# Shaping a minibinder for an archaeal RelE/ParE toxin

The surface this binder covers is a stretch of beta sheet bordered by loops and helices, where leucines and tyrosines lie among arginines and glutamates. It belongs to an archaeal RelE/ParE family toxin from a type II toxin-antitoxin system, and the sequence used may be just one domain of that protein.

Target sequence: MTKYEIYLEHRAAKQLRRLRGEIQSRIVESLRILGEHGFTARLNIKKLRGYRNHYRLRIGEYRILFEFVRPRRIIVYAILHRRRAYSTDVDKAT

The starting binder has 85 residues and four helices: MVEKIFNEVMEEVKDPAKKKSPKEVEKFKKDVRKYLEKAEKYKKKGDKEKKRKYYRKLVAAVYIFYRDTGDDNFSFNFALRLLLQ

Backbone model:
């Protein structure tokens, strides 16, 4: 029996599938640990201040954003590289 | 209510916004307004799951907009009550 149920929203699932090799495997394993053991010190988790029950898990260059929804759901909604401009395809801004 | 929270978000990101292009800022403003309006729509409909979905989109947008300063902490005092619903 796992401690938490891990759910990936559609966008996060797509982001995960685009990753390859070692980093994808590390993210999957870290999410498995999160589901089985919860908020363990082995995971680099920070609470996002100003938001109730939102967290960031750091794995290498990537940040996983998730919401804890009581009693036992963790909803992963973003898997982001640490450096990404807030941009659109039209934002070439010069 | 949407306007109040929108203004709080824009005040919170005022310093990071100085480091962005005008087009990045306009895209961010449009996204923030859209997500707040959608969240309010579904709140009024009693659709708690869709309300939360759009709040998650808002959190991701602010996180991305702020993130270029490394992995440093950011904190928002805005909309705490939105996330408590």
């Amino acid at each position: 029996m796992t401690k938490y149920e891990i759910y990936l929203e559609h966008r996060a699932a797509k982001q995960l599938r685009r990753l390859r090799g070692e980093i994808q495997s590390r993210i999957v394993e870290s999410l498995r640990i999160l589901g089985e053991h919860g908020f363990t010190a082995r995971l680099n988790i920070k609470k996002l201040r100003g938001y109730r029950n939102h967290y960031r898990l750091r794995i290498g260059e990537y940040r996983i954003l998730f919401e804890f929804v009581r009693p036992r759901r963790i909803i992963v909604y973003a898997i982001l590289h640490r450096r990404r401009a807030y941009s659109t395809d039209v934002d070439k801004a010069t | 209510m949407v306007e109040k929270i929108f203004n709080e978000v824009m005040e919170e990101v005022k310093d990071p916004a100085k480091k962005k292009s005008p087009k990045e800022v306009e895209k961010f403003k449009k996204d923030v307004r859209k997500y707040l309006e959608k969240a309010e729509k579904y709140k009024k409909k009693g659709d708690k799951e869709k309300k939360r979905k759009y709040y998650r989109k808002l959190v991701a947008a602010v996180y991305i907009f702020y993130r270029d300063t490394g992995d440093d902490n950011f904190s928002f005092n805005f909309a705490l009550r939105l996330l408590l619903q």

All structures and outcomes here are computed predictions, with nothing measured in the lab. Each design makes its changes to the best binder so far, and they carry forward only if it ranks better.

## 1. What happens with Ala60 to Leu and Tyr63 to Asn?

Result: The design ranks far worse than the start. Binder Ala60 originally rests on target Tyr77, while binder Tyr63 nestles among target Leu48, Arg56, Arg63, Leu65 and Leu80. Afterward, no reliable binding position emerges. Leucine may crowd a tight spot, or asparagine may leave the ring's space unfilled.

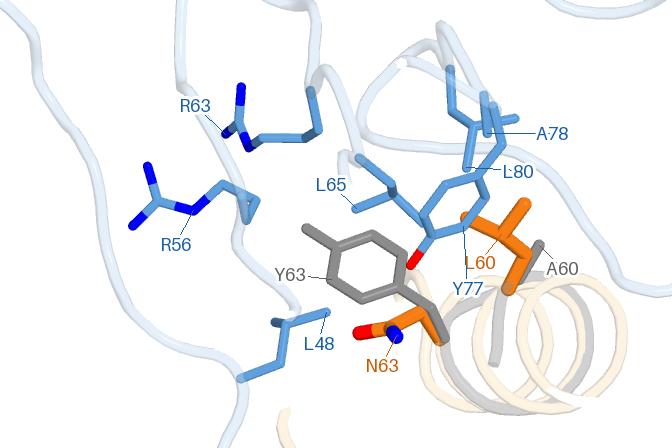
Tyr63 to Asn and Ala60 to Leu on the earlier pose, with old side chains gray, new ones orange, and target residues, including Leu65 and Tyr77, blue. Here and below, any dashes link polar atoms that lie close in one sampled model; the text follows the consensus of the predictions, so the two can differ.

## 2. How do Arg56 to Glu and Tyr63 to Phe fare?

Result: They underperform badly in silico. Binder Arg56, on helix 3, starts with salt bridges to target Glu9 and Glu67, so glutamate there plausibly turns attraction into repulsion. Phenylalanine keeps the ring at binder position 63 but drops its hydroxyl. The placement becomes uncertain, and either change could contribute.

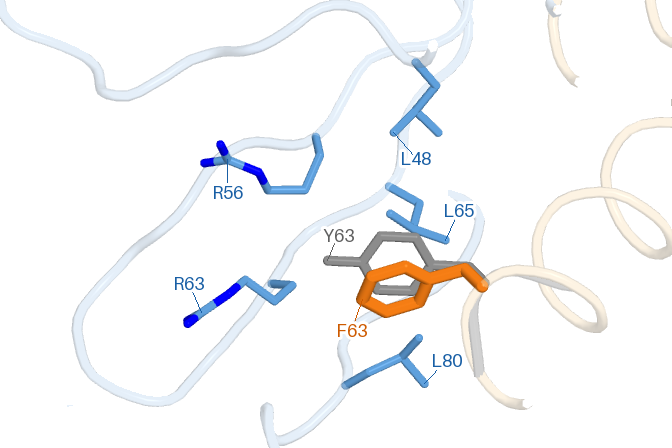
Tyr63 to Phe on the earlier pose, among target Leu48, Arg56, Arg63, Leu65 and Leu80.

## 3. What do Arg67 to Leu and Asp68 to Ala do?

Result: The modelled interface improves, and both changes carry forward. Binder Leu67 gives up arginine's hydrogen bonds to the backbone of target His81 and Arg82 but still leans on Arg82. Binder Ala68 grazes target Arg84, where aspartate had no lasting partner. Removing a positive charge beside this arginine-rich stretch may outweigh the lost bonds.

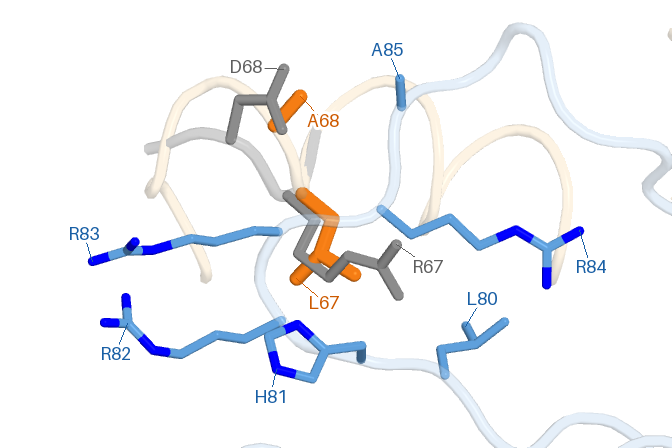
Arg67 to Leu and Asp68 to Ala beside target His81, Arg82 and Arg84.

## 4. What about Asp72 to Glu, Asn77 to Asp and Leu80 to Tyr?

Result: This combination ranks far below design 3. Beforehand, binder Asp72 forms a salt bridge with target Arg58, binder Asn77 brushes target Gly50, and binder Leu80 lies against target Gly50 and Tyr51. The new complex is too uncertain for its contacts to identify a cause.

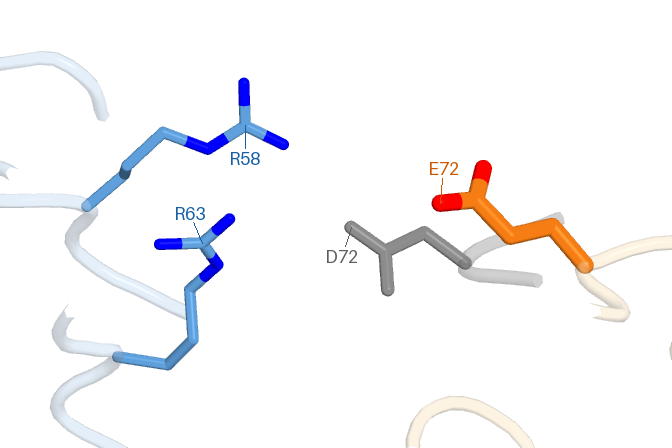
Asp72 to Glu on the earlier pose, with target Arg58 and Arg63.

## 5. What follows from Lys57 to Asn, Ile64 to Asp and Asn77 to Gln?

Result: The trio outperforms design 3 in silico and is kept. Binder position 57 trades a salt bridge with target Asp91 for a light touch on target Arg11. Binder Asp64 stays against target Leu80 and Tyr86 but loses target Arg84, and binder Gln77 has no lasting partner.

Elsewhere, binder Val59 reaches target Tyr77, and binder Glu24 hydrogen bonds to the backbone of target Tyr86. A more negative binder may suit this arginine-rich surface, though no single change can be credited.

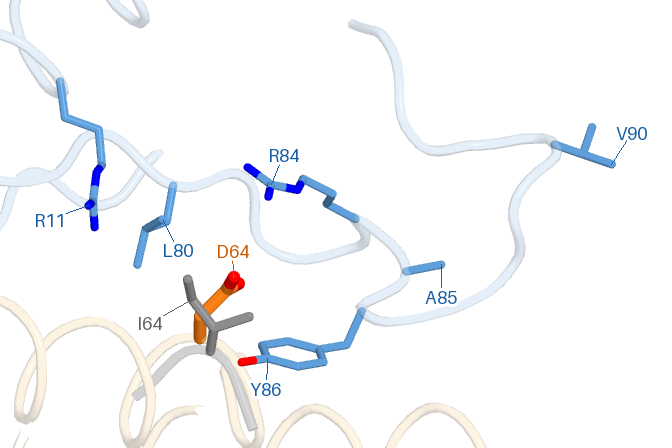
Ile64 to Asp near target Arg11, Leu80, Arg84 and Tyr86.

## 6. How do Asp72 to Glu, Phe74 to Val and Leu80 to Tyr fare?

Result: Together they are expected to help, giving a new best design so far. None of these positions holds a steady contact in design 5. Now binder Glu72 forms a salt bridge with target Arg63, perhaps through its longer reach, while binder Val74 and Tyr80 skim target Arg49 and Gly50, respectively. Binder Phe76 also gains a backbone hydrogen bond with target Arg49.

Two of these changes appeared in design 4. That casts suspicion on Asn77 to Asp there, although the surrounding sequence differs too.

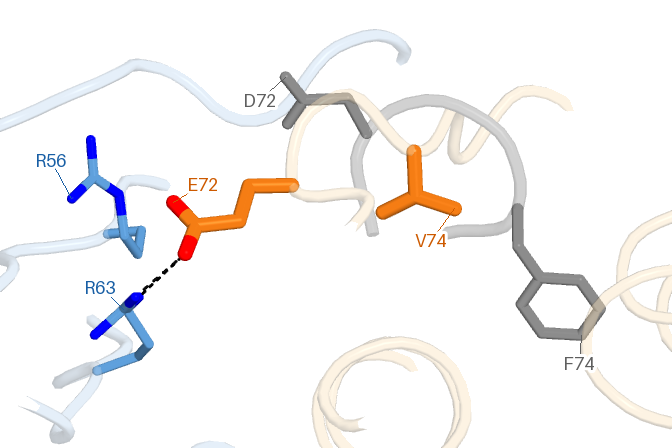
Asp72 to Glu and Phe74 to Val with target Arg56 and Arg63, the old binder overlaid on the new pose.

## 7. What happens with Glu40 to Ile and Ala79 to Ile?

Result: The pair ranks better, making this the best design so far. Binder position 40 has no steady target contact either way. On helix 4, binder Ile79 meets target Tyr51 as alanine did, and binder Tyr80 joins it as binder Leu83 eases away. The larger nonpolar side chain may cover that ring more fully, though position 40 could contribute indirectly.

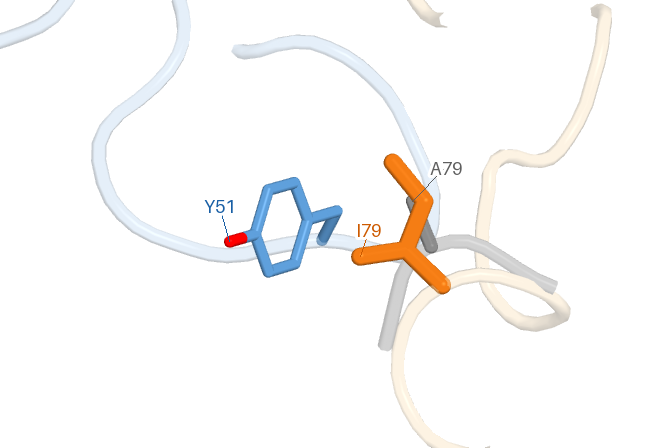
Ala79 to Ile beside target Tyr51.

## 8. What do Asp64 to Ile and Asn73 to Ser do?

Result: The modelled interface deteriorates sharply. In design 7, binder Asp64 sits against target Leu80 and Tyr86, and binder Asn73 makes a backbone hydrogen bond to target Arg49. Now no dependable arrangement appears. Isoleucine was tolerated at position 64 earlier, so the cause may be the loop change or isoleucine's new context.

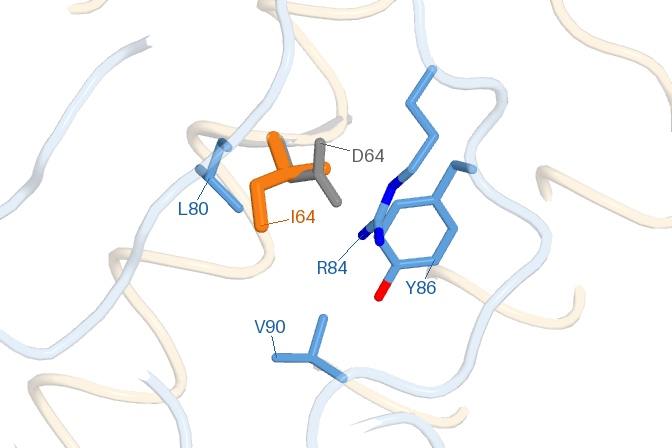
Asp64 to Ile on the earlier pose, near target Leu80, Arg84, Tyr86 and Val90.

## 9. What about Lys34 to Ser, Gly70 to Pro and Asn73 to Glu?

Result: These changes are expected to hurt considerably. Binder position 34 remains without a partner, and binder Pro70 loses glycine's faint contact with target Arg82. Binder Glu73 only brushes target Lys46, Lys47 and Arg49, without the earlier backbone hydrogen bond. Replacing flexible glycine with rigid proline may distort the binder's loop.

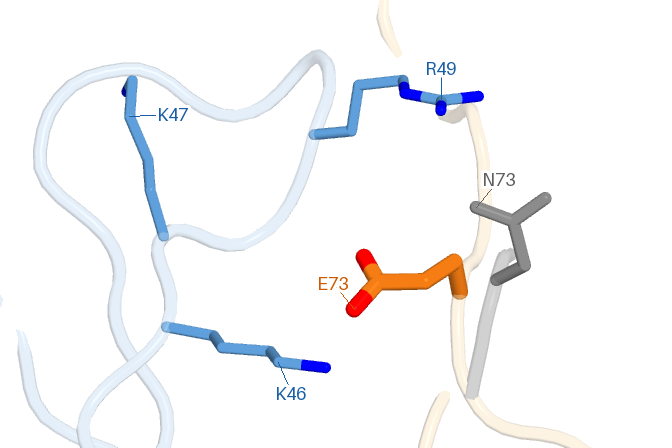
Asn73 to Glu beside target Lys46, Lys47 and Arg49.

## 10. What follows from Lys53 to Arg and Asp64 to Met?

Result: The design ranks far worse than design 7. The binder docks differently, with position 64 moving from target Leu80 and Tyr86 to target Leu48 and Arg49. Binder position 53 shifts its slight contact from target Glu9 to Glu67. A long, nonpolar methionine may favor different surroundings from aspartate.

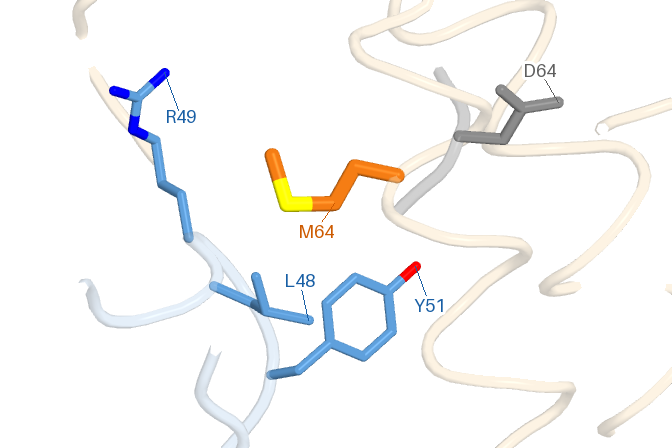
Asp64 to Met with target Leu48, Arg49 and Tyr51, the old binder overlaid on the new pose.

## 11. How do Asp64 to Ile and Glu72 to Asp fare?

Result: In silico, they underperform by a wide margin. Binder Glu72 pairs with target Arg56 and Arg63 in design 7, whereas this variant cannot be placed reliably. Aspartate keeps the charge but may be too short. Isoleucine also replaces binder Asp64 beside target Leu80, as in design 8, so the cause remains ambiguous.

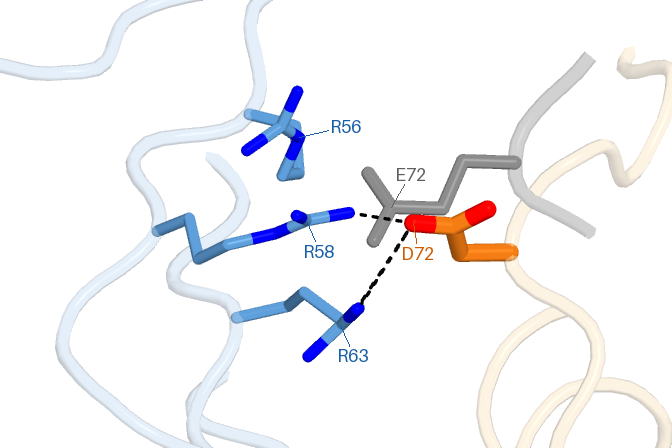
Glu72 to Asp near target Arg56, Arg58 and Arg63.

## 12. What happens with Arg56 to Val, Ser75 to Asp and Leu83 to Trp?

Result: This set ranks worse. Binder Val56 still touches target Tyr77 but loses target Ile75 and the salt bridges to target Glu9 and Glu67. Binder Asp75 adds a salt bridge to serine's existing contact with target Arg49, while binder Trp83 loses leucine's light touch on target Tyr51 and Arg52. The new charge pair apparently cannot cover the losses.

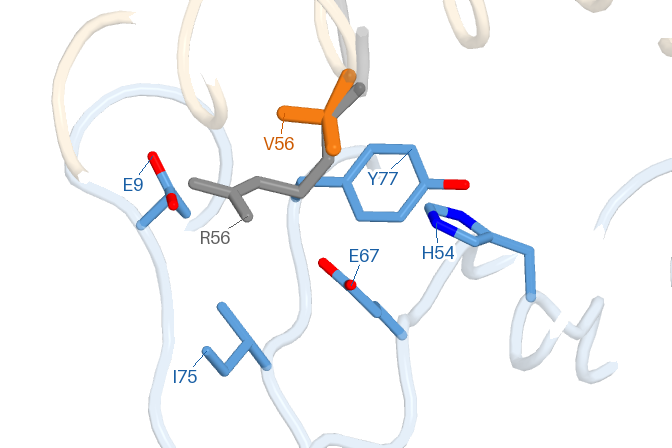
Arg56 to Val with target Glu9, His54, Glu67, Ile75 and Tyr77.

## 13. What do Glu24 to Asp, Lys53 to Tyr and Asn57 to Lys do?

Result: The modelled interface deteriorates greatly. Binder Asp24, shorter than glutamate, loses the hydrogen bond to target Tyr86. Binder Tyr53 grazes target Glu9 as lysine did, and binder Lys57 no longer brushes target Arg11. Binder Val59 also leaves target Tyr77, and binder Asn73 loses its bond to target Arg49, suggesting a wider disturbance.

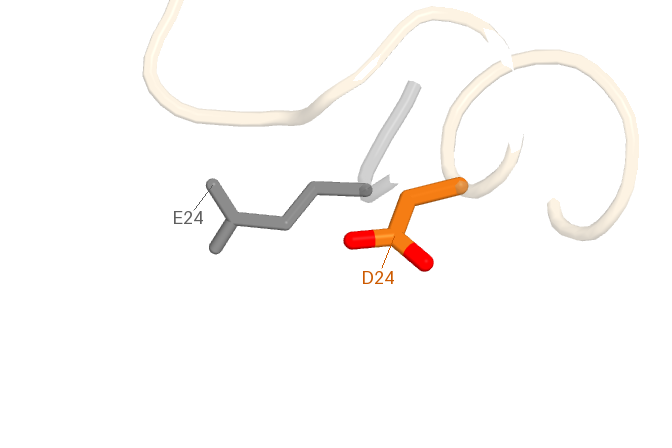
Glu24 to Asp, the old binder overlaid on the new pose, with no target residue close enough to draw.

## 14. What about Ile79 to Ala and Tyr80 to Leu?

Result: Restoring these starting residues is expected to hurt. Both binder positions lie against target Tyr51 in design 7, but only Leu80 does afterward. The binder's loop also loses contacts, from Asn73 to target Arg49 and from Phe76 to target Leu48. Bulk on helix 4 may help seat that neighboring loop.

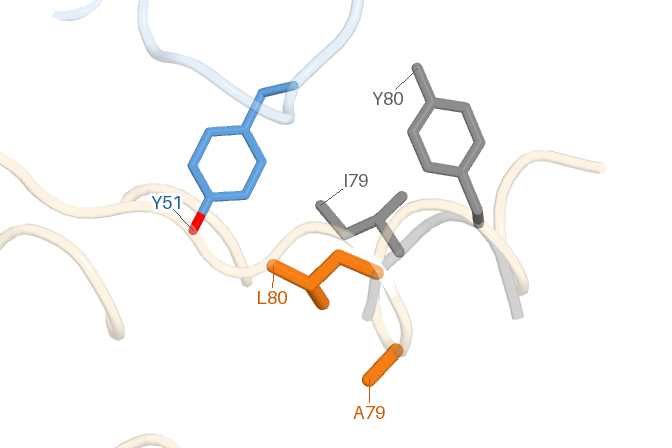
Ile79 to Ala and Tyr80 to Leu beside target Tyr51, the old binder overlaid on the new pose.

## 15. What follows from Glu24 to Arg, Phe65 to Leu and Ala68 to Ser?

Result: The design ranks about level with design 7, which is retained. Binder positions 24 and 65 let go of target Tyr86, as do binder Lys27, Phe28 and Asp31. Binder Ser68 loses alanine's faint contacts with target Arg82 and Arg84. Shedding so much at no clear cost suggests that these Tyr86 contacts are dispensable.

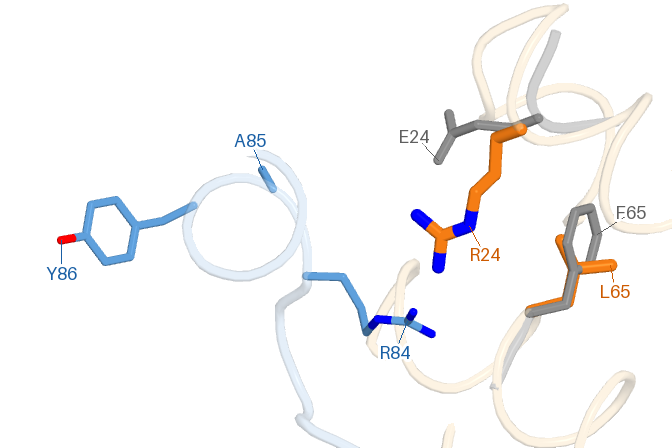
Glu24 to Arg and Phe65 to Leu near target Arg84, Ala85 and Tyr86.

## 16. How do Tyr63 to Arg and Leu67 to Val fare?

Result: They rank far worse. The binder adopts another pose, in which its Arg63 leaves tyrosine's pocket for a salt bridge with target Glu67. Binder position 67 moves from target Arg63, Leu80 and Arg82 to target Arg70. A pocket lined with leucines and arginines is probably a poor home for another positive charge.

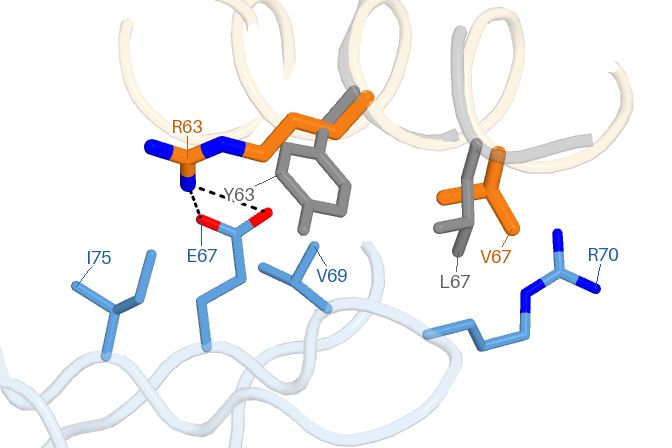
Tyr63 to Arg and Leu67 to Val with target Glu67, Val69 and Arg70, the old binder overlaid on the new pose.

## 17. What happens with Val59 to Glu, Tyr63 to Phe and Tyr80 to His?

Result: The trio underperforms severely in silico. Beforehand, binder Val59 rests on target Tyr77, binder Tyr63 fills its pocket, and binder Tyr80 meets target Tyr51. Afterward, there is no trustworthy pose. Burying a charge at position 59 may be costly, though either ring change could also matter.

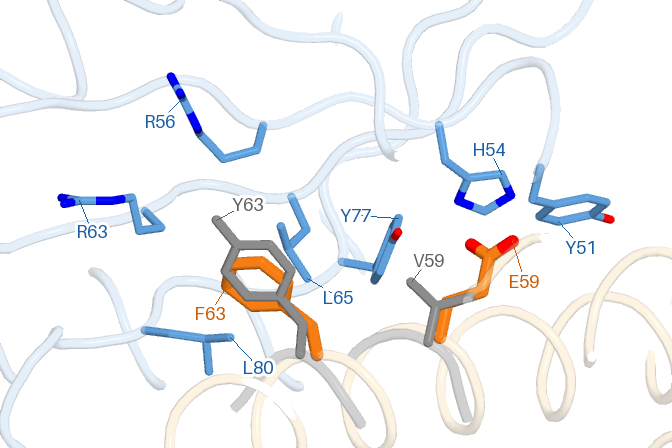
Tyr63 to Phe and Val59 to Glu on the earlier pose, near target Tyr51, Arg56, Leu65 and Tyr77.

## 18. What do Ile5 to Leu and Lys20 to Gln do?

Result: The modelled interface improves on design 7, and both changes are kept. Neither binder position, one in helix 1 and one in a loop, steadily contacts the target before or after. Elsewhere, binder Tyr35 hydrogen bonds to target Arg11, binder Tyr63 takes over target Leu80 from binder Leu67, and binder Glu72 loses its bridge to target Arg56. The effect seems indirect, and these contacts do not clearly explain it.

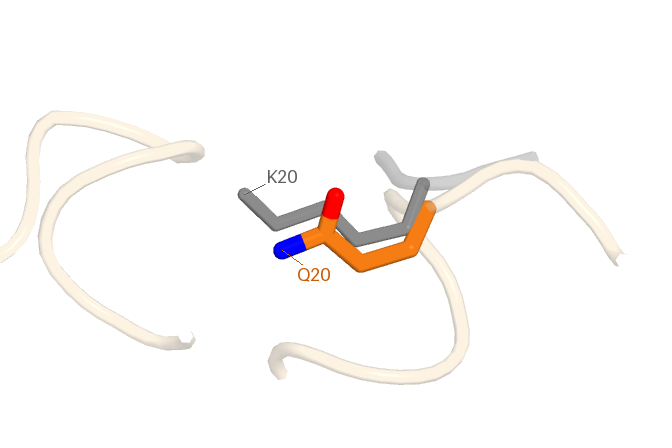
Lys20 to Gln, with no target residue close enough to draw.

## 19. What about Tyr35 to Phe and Arg56 to Met?

Result: Compared with design 18, these are expected to hurt greatly. Phenylalanine lacks the hydroxyl that binder Tyr35 can offer target Arg11. Methionine keeps much of binder Arg56's length but cannot form its salt bridges to target Glu9 and Glu67. No convincing complex emerges, plausibly because those polar links are gone.

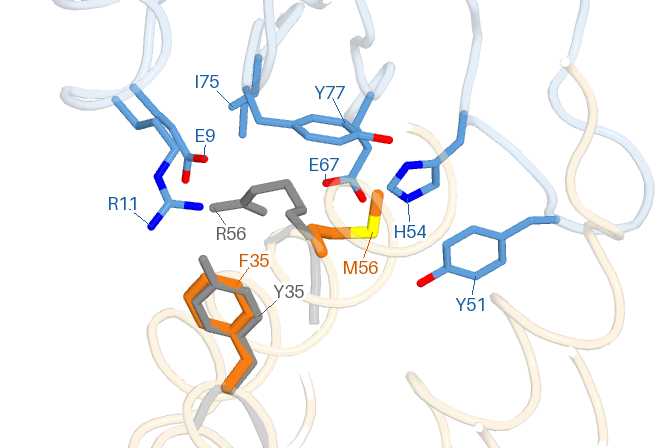
Arg56 to Met and Tyr35 to Phe on the earlier pose, with target Glu9, Arg11, Glu67 and Tyr77.

## What this target wants from a binder

Design 18 is the best overall, ranking far better than the start with a confidently predicted interface. It combines the changes from designs 3, 5, 6, 7 and 18.

Final sequence: MVEKLFNEVMEEVKDPAKKQSPKEVEKFKKDVRKYLEKAIKYKKKGDKEKKRKYYRNLVAAVYDFYLATGDENVSFQFIYRLLLQ

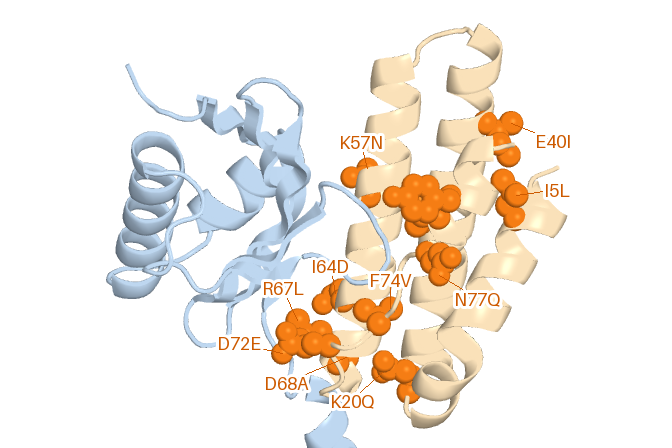
The final complex, with the target pale blue, the binder pale orange, and side chains that differ from the start as orange spheres.

Because changes always come in groups, preferences at single positions are inferences. On binder helix 3, the predictions favor Arg56 between target Glu9 and Glu67, and Tyr63 in the pocket around target Leu48 and Leu65. Every design replacing either ranks worse. They also favor compact, nonpolar binder Val59 and Ala60 against target Tyr77, binder Asp64 beside target Leu80, and uncharged binder Leu67 near target Arg82.

In the binder's following loop, the favored arrangement has Glu72 reaching target Arg63, with the backbones of Asn73, Phe76 and nearby Gln77 bonding along target Arg49 and Gly50. On helix 4, bulky binder Ile79 and Tyr80 cover target Tyr51. Contacts with target Tyr86 appear less important.

The predictions argue against removing the positive charge at binder position 56, replacing Tyr63, crowding or charging positions 59 and 60, returning Asp64 to a nonpolar residue, disturbing the loop around Asn73, or shrinking the side chains that cover target Tyr51.